# Shaping a minibinder for a phosphoglycolate phosphatase

A loop phenylalanine, flanked by a glutamate and a leucine, marks this site on phosphoglycolate phosphatase from Syntrophus. An 85-residue helical minibinder meets it with its first two helices. Every structure here is predicted, and every binding outcome is computed from those structures, never measured.

Target: MTDPDQKLLLFDFDGVLVDSLDVYEGVVRQCLEAIGKPIISTRADYLTLYQDNFYGELARRGIDLSAFLAELAKVRPHIDTSLIKPLPAMASVLSALAERHRLMLISSNSADVIQVLLTRMNISGCFEAVLGAEFLLDKTEKIVHARKTSGFAKEDVYYVGDTAGDIREARRAGIKSVAVTWGWHERDTLEAVSPDFLIDTPQALFSLLMMETPASGRSISTI

Starting binder: MSAEERERRRAIGAFMLANFRINYRKFRRLRRSGRPRDRARVAALARILLELIRRMRPYIEDNPRVVRRARAIERILRAVLRAAR

This is the structural model for those sequences.
């Protein structure tokens, strides 16, 4: 018999748990250049790839995803993960959430890179599964799969992300979305896609999910 | 299929095997715990791992040893799911 207040919490990784923007802008640019498709020049160009599903957007721009993934596989061992910084307070908040809720990572990043950083943060045990890019490219499909395999009703599932794409994909999956303002996309971009919740601090995530959820969710600020 | 296509498929297969290995280690650790509250987590991981094996098949089918290992793991995962019901 499960805890009736237990939720399934699905987390993006980059921009939510870690500060990785400089690193992945470089990695993606390198992979695209290596396959002859140098379609990004600026940070703003790079961030447009996350207005919806990242891999879907690459495909819409004519990128051969098989070629891109093969190149990413070559670059992956050389990523300097010491340049990827854990975000303050996330480790303790996630540890607390894992005591009551079931947590999984749903990410466009490779699972082996994610696992290295989770181990460094001492929170690998908080997440029961890591569904990286190599599992399914469509994040909506990953979310649906995670929910169905875990047996949670849509109302009891939350996706925590930092991009407009995250919010759109959670909506397509029919689950609740939590937009965080400390990641890759700016507040105005996040607000434009109408997340169910918009939060400014990791502590606000604790307040949202460790206490009774308000009947009508809005931006939550905490101490 | 071309030599370049085969190399690309092997790279993607290795990538997918890394994700499989990470989740299989989590599955084994949770299964060993034996705690009632971990049974749902073990079952969810078993379903995730079965789906991952299904998706990996086109990328590993040229390696009979990997295919044999994948089939053996599938039997374990399915037995776990039967026992969970």
């Amino acid at each position: 018999m499960t805890d009736p207040d237990q939720k399934l919490l699905l987390f993006d990784f980059d921009g939510v748990l870690v500060d990785s923007l400089d690193v992945y802008e470089g990695v993606v640019r390198q992979c695209l250049e290596a396959i002859g498709k140098p379609i990004i020049s600026t940070r703003a160009d790079y961030l447009t790839l996350y207005q919806d599903n990242f891999y879907g957007e690459l495909a819409r721009r004519g990128i051969d995803l098989s070629a891109f993934l093969a190149e990413l596989a070559k670059v992956r061992p050389h990523i300097d993960t010491s340049l990827i910084k854990p975000l303050p307070a996330m480790a303790s908040v996630l540890s607390a959430l894992a005591e009551r809720h079931r947590l999984m990572l749903i990410s466009s990043n490779s699972a082996d890179v994610i696992q290295v950083l989770l181990t460094r943060m001492n929170i690998s045990g908080c997440f029961e599964a890591v569904l990286g890019a190599e599992f399914l490219l469509d994040k909506t499909e990953k979310i649906v799969h995670a929910r169905k395999t875990s047996g949670f009703a849509k109302e009891d599932v939350y996706y925590v992300g930092d991009t407009a794409g995250d919010i759109r994909e959670a909506r397509r999956a029919g689950i609740k979305s939590v937009a965080v303002t400390w990641g890759w996309h700016e507040r105005d971009t996040l607000e434009a896609v109408s997340p169910d919740f918009l939060i400014d601090t990791p502590q606000a995530l604790f307040s949202l999910l460790m206490m009774e959820t308000p009947a009508s969710g809005r931006s939550i600020s905490t101490i | 299929m071309s030599a370049e296509e085969r190399e690309r498929r092997r790279a993607i297969g290795a990538f997918m095997l890394a994700n499989f290995r990470i989740n299989y280690r989590k599955f084994r650790r949770l299964r060993r715990s034996g705690r009632p509250r971990d049974r749902a987590r073990v079952a969810a991981l078993a379903r995730i791992l079965l789906e991952l094996i299904r998706r990996m098949r086109p990328y590993i089918e040229d390696n009979p040893r990997v295919v044999r290992r994948a089939r053996a793991i599938e039997r374990i995962l399915r037995a776990v799911l039967r026992a969970a019901r």

Swaps alter the binder. Each design is compared with the working design, the best so far, and its swaps carry forward only where stated.

## Design 1: p.Ile12Met, p.Arg41Gln

Q: How does this variant's predicted affinity compare with the working design's?

A: It falls far short. On helix 1, Met12 trades the target's Ser66 for Leu69. On helix 2, Gln41 still touches target Glu128 but, being uncharged, loses arginine's salt bridge to it. Either swap could be responsible.

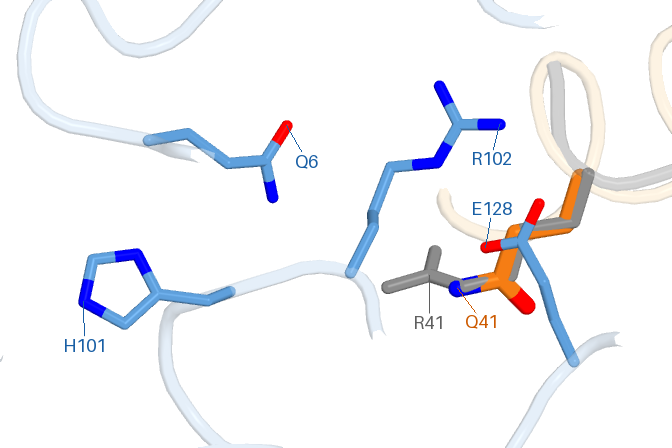
The p.Arg41Gln swap, old side chain gray and new orange, with target Arg102 and Glu128 in blue. Throughout, dashed lines are the polar contacts of just the one model drawn; some don't hold up in repeat predictions, and the text doesn't count them.

## Design 2: p.Asn19Asp, p.Arg41Met

Q: Do these swaps leave predicted binding unchanged?

A: No, it drops sharply. On helix 1, Asp19 loses asparagine's hydrogen bond to the target's Val130 backbone and brings negative charge near target Glu134. Met41 forfeits the salt bridge. Both changes plausibly hurt.

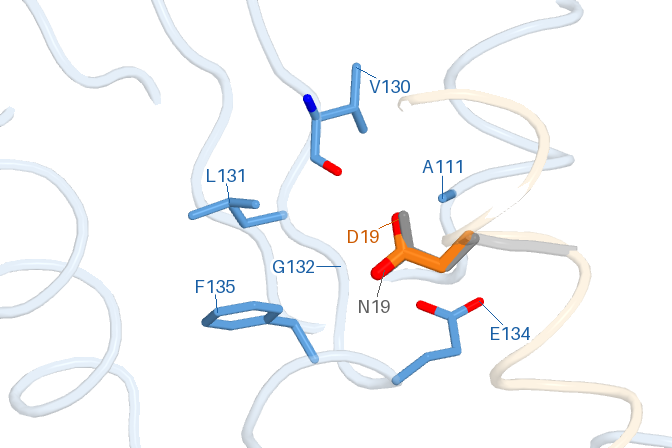
The p.Asn19Asp swap with target Ala111, Val130 and Glu134.

## Design 3: p.Phe15Asn, p.Ile22Val

Q: Would this variant lose grip on the target?

A: No, its modelled grip stays about the same. Both swaps sit on helix 1. Asn15 gives up ring contact with target Ser110 but hydrogen-bonds to Arg76, perhaps an even exchange. Val22 keeps target Ala111 and Gln115, trading Asp112 for Val130.

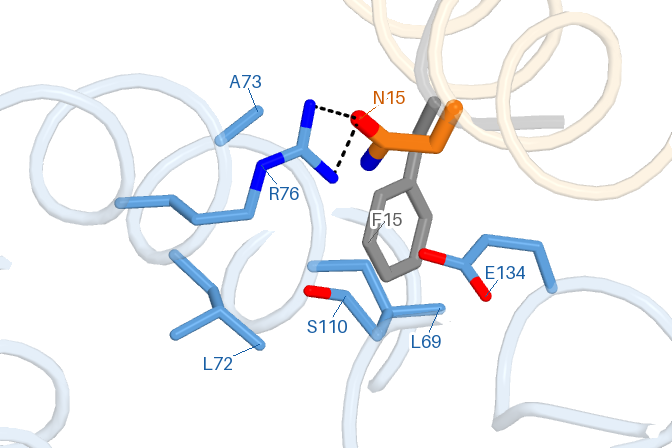
The p.Phe15Asn swap with target Arg76, Ser110 and Glu134.

## Design 4: p.Phe15Trp, p.Ile22Val

Q: Would this pair be a gain or a loss for binding?

A: A predicted gain. Tryptophan's larger ring adds target Leu69, Ala73, Ala133 and Leu136, and its ring NH can donate the new hydrogen bond to Ser110. Val22 keeps isoleucine's partners. Only position 15 differs from design 3, which points to tryptophan. Both swaps enter the working design.

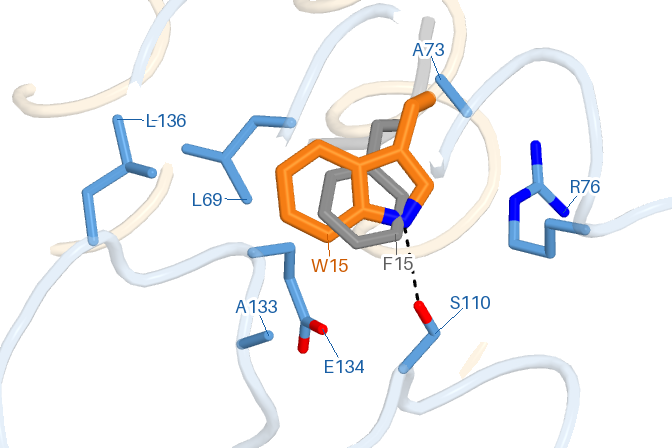
The p.Phe15Trp swap with target Leu69, Ala73, Ser110 and Ala133.

## Design 5: p.Met16Leu, p.Arg29Tyr, p.Arg41Val

Q: Would these swaps tighten or loosen the grip?

A: Loosen it greatly, in the prediction. On helix 1, Leu16 loses target Leu136, while position 29 has no lasting partner before or after. Val41 cannot salt-bridge to target Glu128, and binder Arg8 loses its bridge to target Asp64. Replacing Arg41 is a recurring suspect.

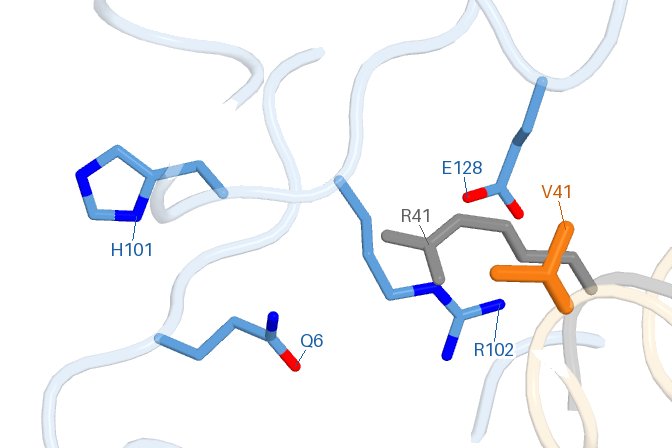
The p.Arg41Val swap with target Arg102 and Glu128.

## Design 6: p.Asn19Asp, p.Asn23Phe

Q: How does predicted affinity compare with the working design's?

A: It is far lower, and the binder has no reliable placement. In the working design, Asn19 hydrogen-bonds to the target backbone at Ala111 and Asp112, and its helix 1 neighbor Asn23 does so at Val130. Neither replacement side chain can donate such bonds, a possible explanation.

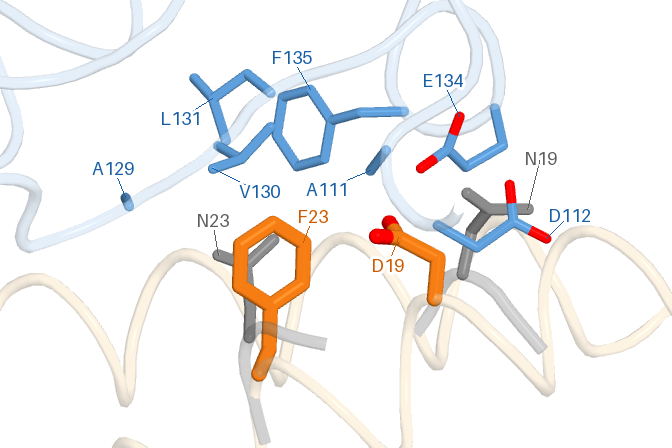
The p.Asn19Asp and p.Asn23Phe swaps with target Ala111, Asp112 and Val130.

## Design 7: p.Asn19Tyr, p.Lys26Leu, p.Arg41Trp

Q: Is predicted binding unchanged?

A: No, it falls steeply, and the docking becomes uncertain. The swaps remove Asn19's backbone bonds, the Arg41 salt bridge, and the bonds from Lys26 on helix 1 to target Ser124 and Phe127. Tyrosine may also crowd position 19, but the causes cannot be separated.

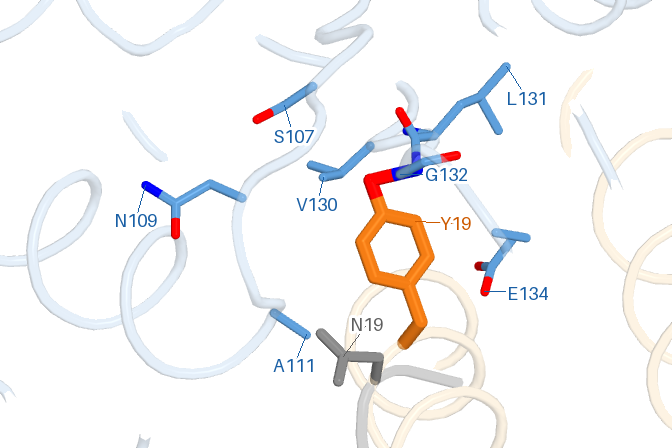
The p.Asn19Tyr swap with target Ala111, Val130 and Glu134.

## Design 8: p.Asn19Gly, p.Glu51Phe, p.Leu52Gln

Q: Would this variant lose grip?

A: No, its predicted grip tightens. Gly19 gives up asparagine's hydrogen bonds and only grazes the target, yet binder Ala18 now meets target Asp112 and binder Val22 meets Val130, perhaps because helix 1 settles closer. On helix 2, Phe51 keeps target His145 and adds the greasy Phe135 and Leu136. Gln52 keeps target Phe135 but loses Glu134. No swap is isolated, and all three enter the working design.

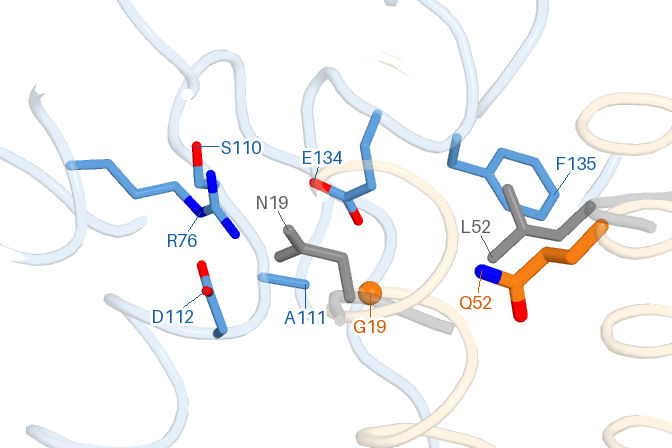
The p.Asn19Gly and p.Leu52Gln swaps with target Ala111, Glu134 and Phe135.

## Design 9: p.Arg8Met, p.Lys26Gly

Q: A gain or a loss for binding?

A: Neither, as modelled. On helix 1, Met8 loses the salt bridge to target Asp64 but keeps Ala67 and Ala70 and adds Ser66. Gly26 sheds all of lysine's hydrogen bonds. These polar links seem dispensable, perhaps because water competes for them.

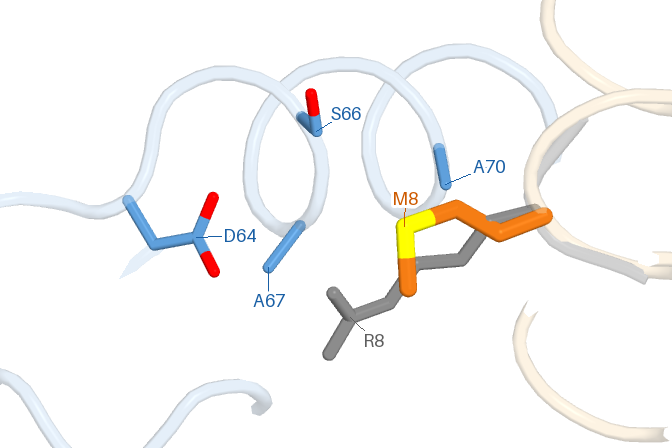
The p.Arg8Met swap with target Asp64, Ser66, Ala67 and Ala70.

## Design 10: p.Ala18Trp, p.Lys26Thr, p.Arg47Tyr

Q: Would the grip tighten or loosen?

A: Likely neither, by prediction. Trp18 finds only alanine's existing partner, target Asp112. Thr26 exchanges lysine's hydrogen bonds for contact with target Glu128. On helix 2, Tyr47 rests against target Thr149 without arginine's backbone bond. The larger rings reach nothing new.

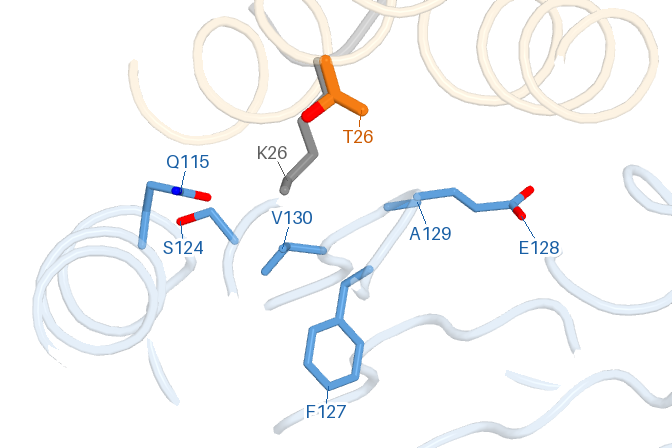
The p.Lys26Thr swap with target Gln115, Ser124, Phe127 and Glu128.

## Design 11: p.Ser2Thr, p.Ala40Gly, p.Arg69His

Q: How does predicted affinity compare?

A: It closely matches the working design's. Binder positions 2, in a loop, and 69, on helix 3, have no lasting target partners. Gly40 on helix 2 loses alanine's backbone hydrogen bond to target Arg102, apparently at little cost.

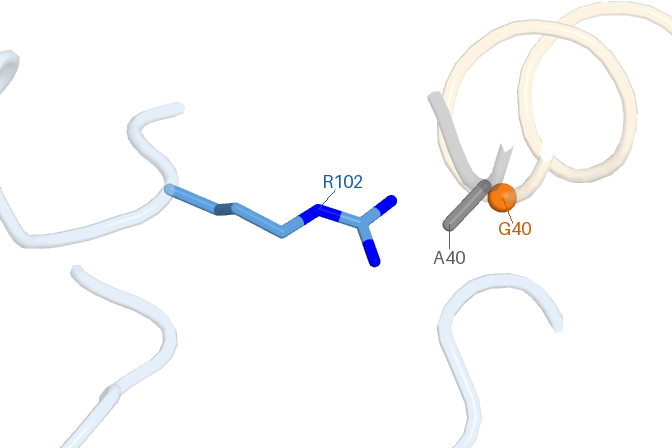
The p.Ala40Gly swap with target Arg102.

## Design 12: p.Ala14Glu, p.Trp15Phe, p.Phe51Glu

Q: Is predicted binding unchanged?

A: Yes, roughly. Glu14, like alanine, only brushes target Arg76. Phe15 loses target Leu69 and the hydrogen bond to Ser110, and Glu51 loses Leu136. A new salt bridge from binder Arg55 to target Glu141 may compensate.

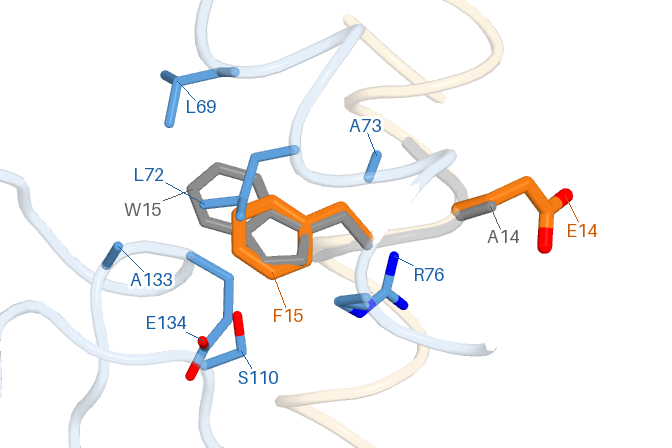
The p.Trp15Phe and p.Ala14Glu swaps with target Leu69, Arg76 and Ser110.

## Design 13: p.Trp15Phe, p.Val22Ala

Q: Would this variant lose grip?

A: Yes, its predicted grip loosens. Phe15 loses target Leu69, Ala73 and the Ser110 hydrogen bond. Ala22 barely reaches target Gln115, whereas valine also covers Ala111, Asp112 and Val130. Since design 12 tolerates Phe15, suspicion falls on Ala22 or the combination.

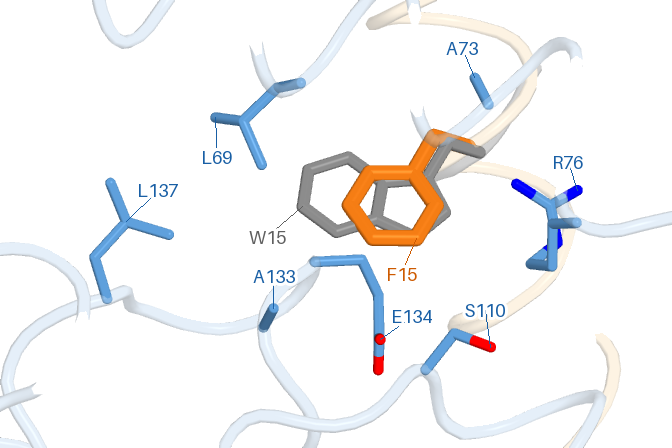
The p.Trp15Phe swap with target Leu69, Ala73 and Ser110.

## Design 14: p.Ala11Asp, p.Ala46Ser, p.Phe51Glu

Q: A gain or a loss for binding?

A: Neither is predicted. On helix 1, Asp11 loses target Ala70 but stays beside the oppositely charged Lys74. Position 46 remains without a steady partner. Glu51 again keeps target Phe135 and His145, suggesting that a ring here is optional.

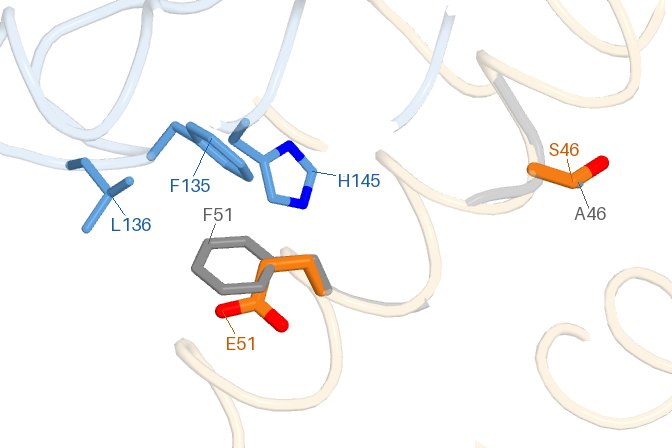
The p.Phe51Glu and p.Ala46Ser swaps with target Phe135, Leu136 and His145.

## Design 15: p.Arg37Trp, p.Ala40Gln

Q: Would the grip tighten or loosen?

A: Neither, in the model. On helix 2, Trp37 loses arginine's faint contact with target Ala98 and Glu99. Gln40 skims target Arg102 without the backbone bond. This edge appears to contribute little.

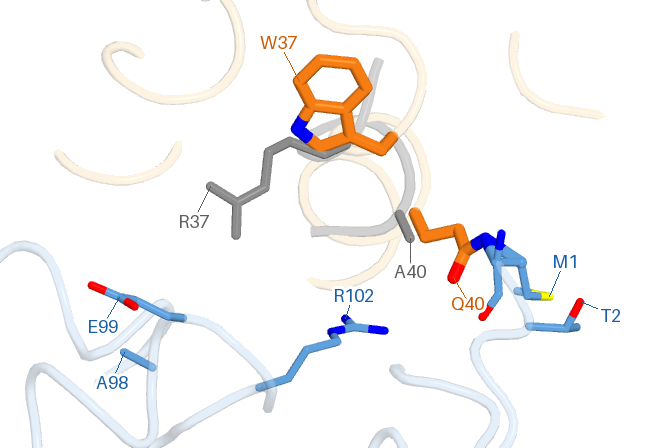
The p.Ala40Gln and p.Arg37Trp swaps with target Ala98, Glu99 and Arg102.

## Design 16: p.Asn23Phe, p.Ala44Lys, p.Phe51Trp

Q: How does predicted affinity compare?

A: It falls far short, with no trustworthy binding arrangement. Phe23 cannot make asparagine's bond to the target's Val130 backbone. On helix 2, Lys44 adds length and positive charge where alanine brushes target Arg102, and Trp51 enlarges the ring beside target Phe135. Phe23 also appears in design 6, making it a suspect, though unproven.

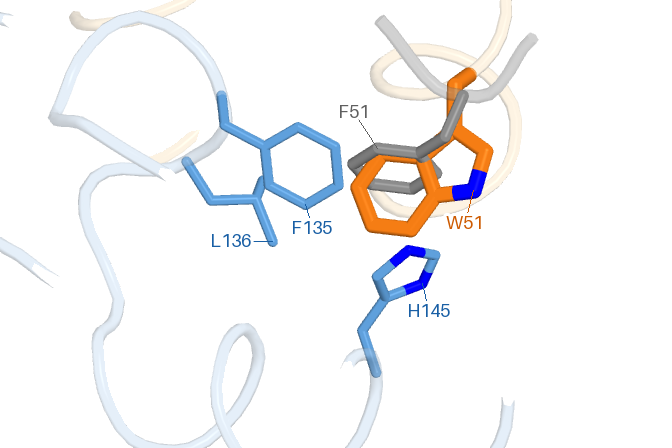
The p.Phe51Trp swap with target Phe135, Leu136 and His145.

## What this target wants

Design 8 is the overall best, with a confidently modelled interface and far better predicted binding than the start. It carries p.Phe15Trp, p.Asn19Gly, p.Ile22Val, p.Glu51Phe and p.Leu52Gln.

Final binder: MSAEERERRRAIGAWMLAGFRVNYRKFRRLRRSGRPRDRARVAALARILLFQIRRMRPYIEDNPRVVRRARAIERILRAVLRAAR

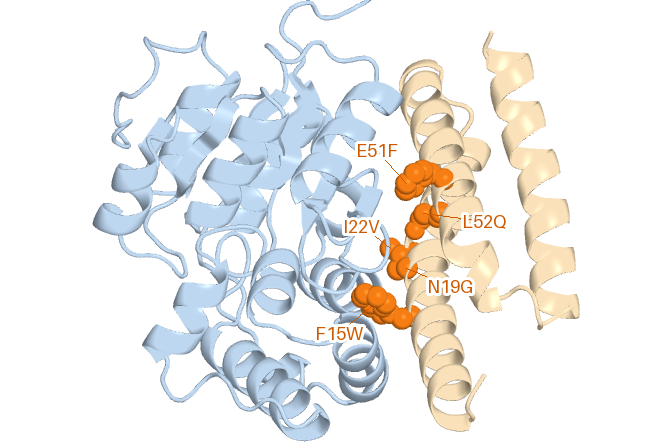
The final complex, target pale blue and binder pale orange, with side chains that differ from the start as orange spheres.

On binder helix 1, the predictions favor tryptophan at 15, spanning target Leu69 to Glu134, although phenylalanine can be tolerated. They favor tiny glycine at 19, a branched hydrophobic residue at 22, and asparagine at 23 for the target's Val130 backbone.

On helix 2, they favor arginine at 41, paired with target Glu128. Binder Ile48, never varied, joins Phe51 and Gln52 around target Phe135, and position 51 also accepts glutamate. Binder positions 8, 26, 40 and 47 appear forgiving.

The predictions argue against replacing Arg41, placing aspartate or tyrosine at 19, putting phenylalanine at 23, or shrinking 15 and 22 together. Each warning comes from combined swaps, so individual blame remains an inference.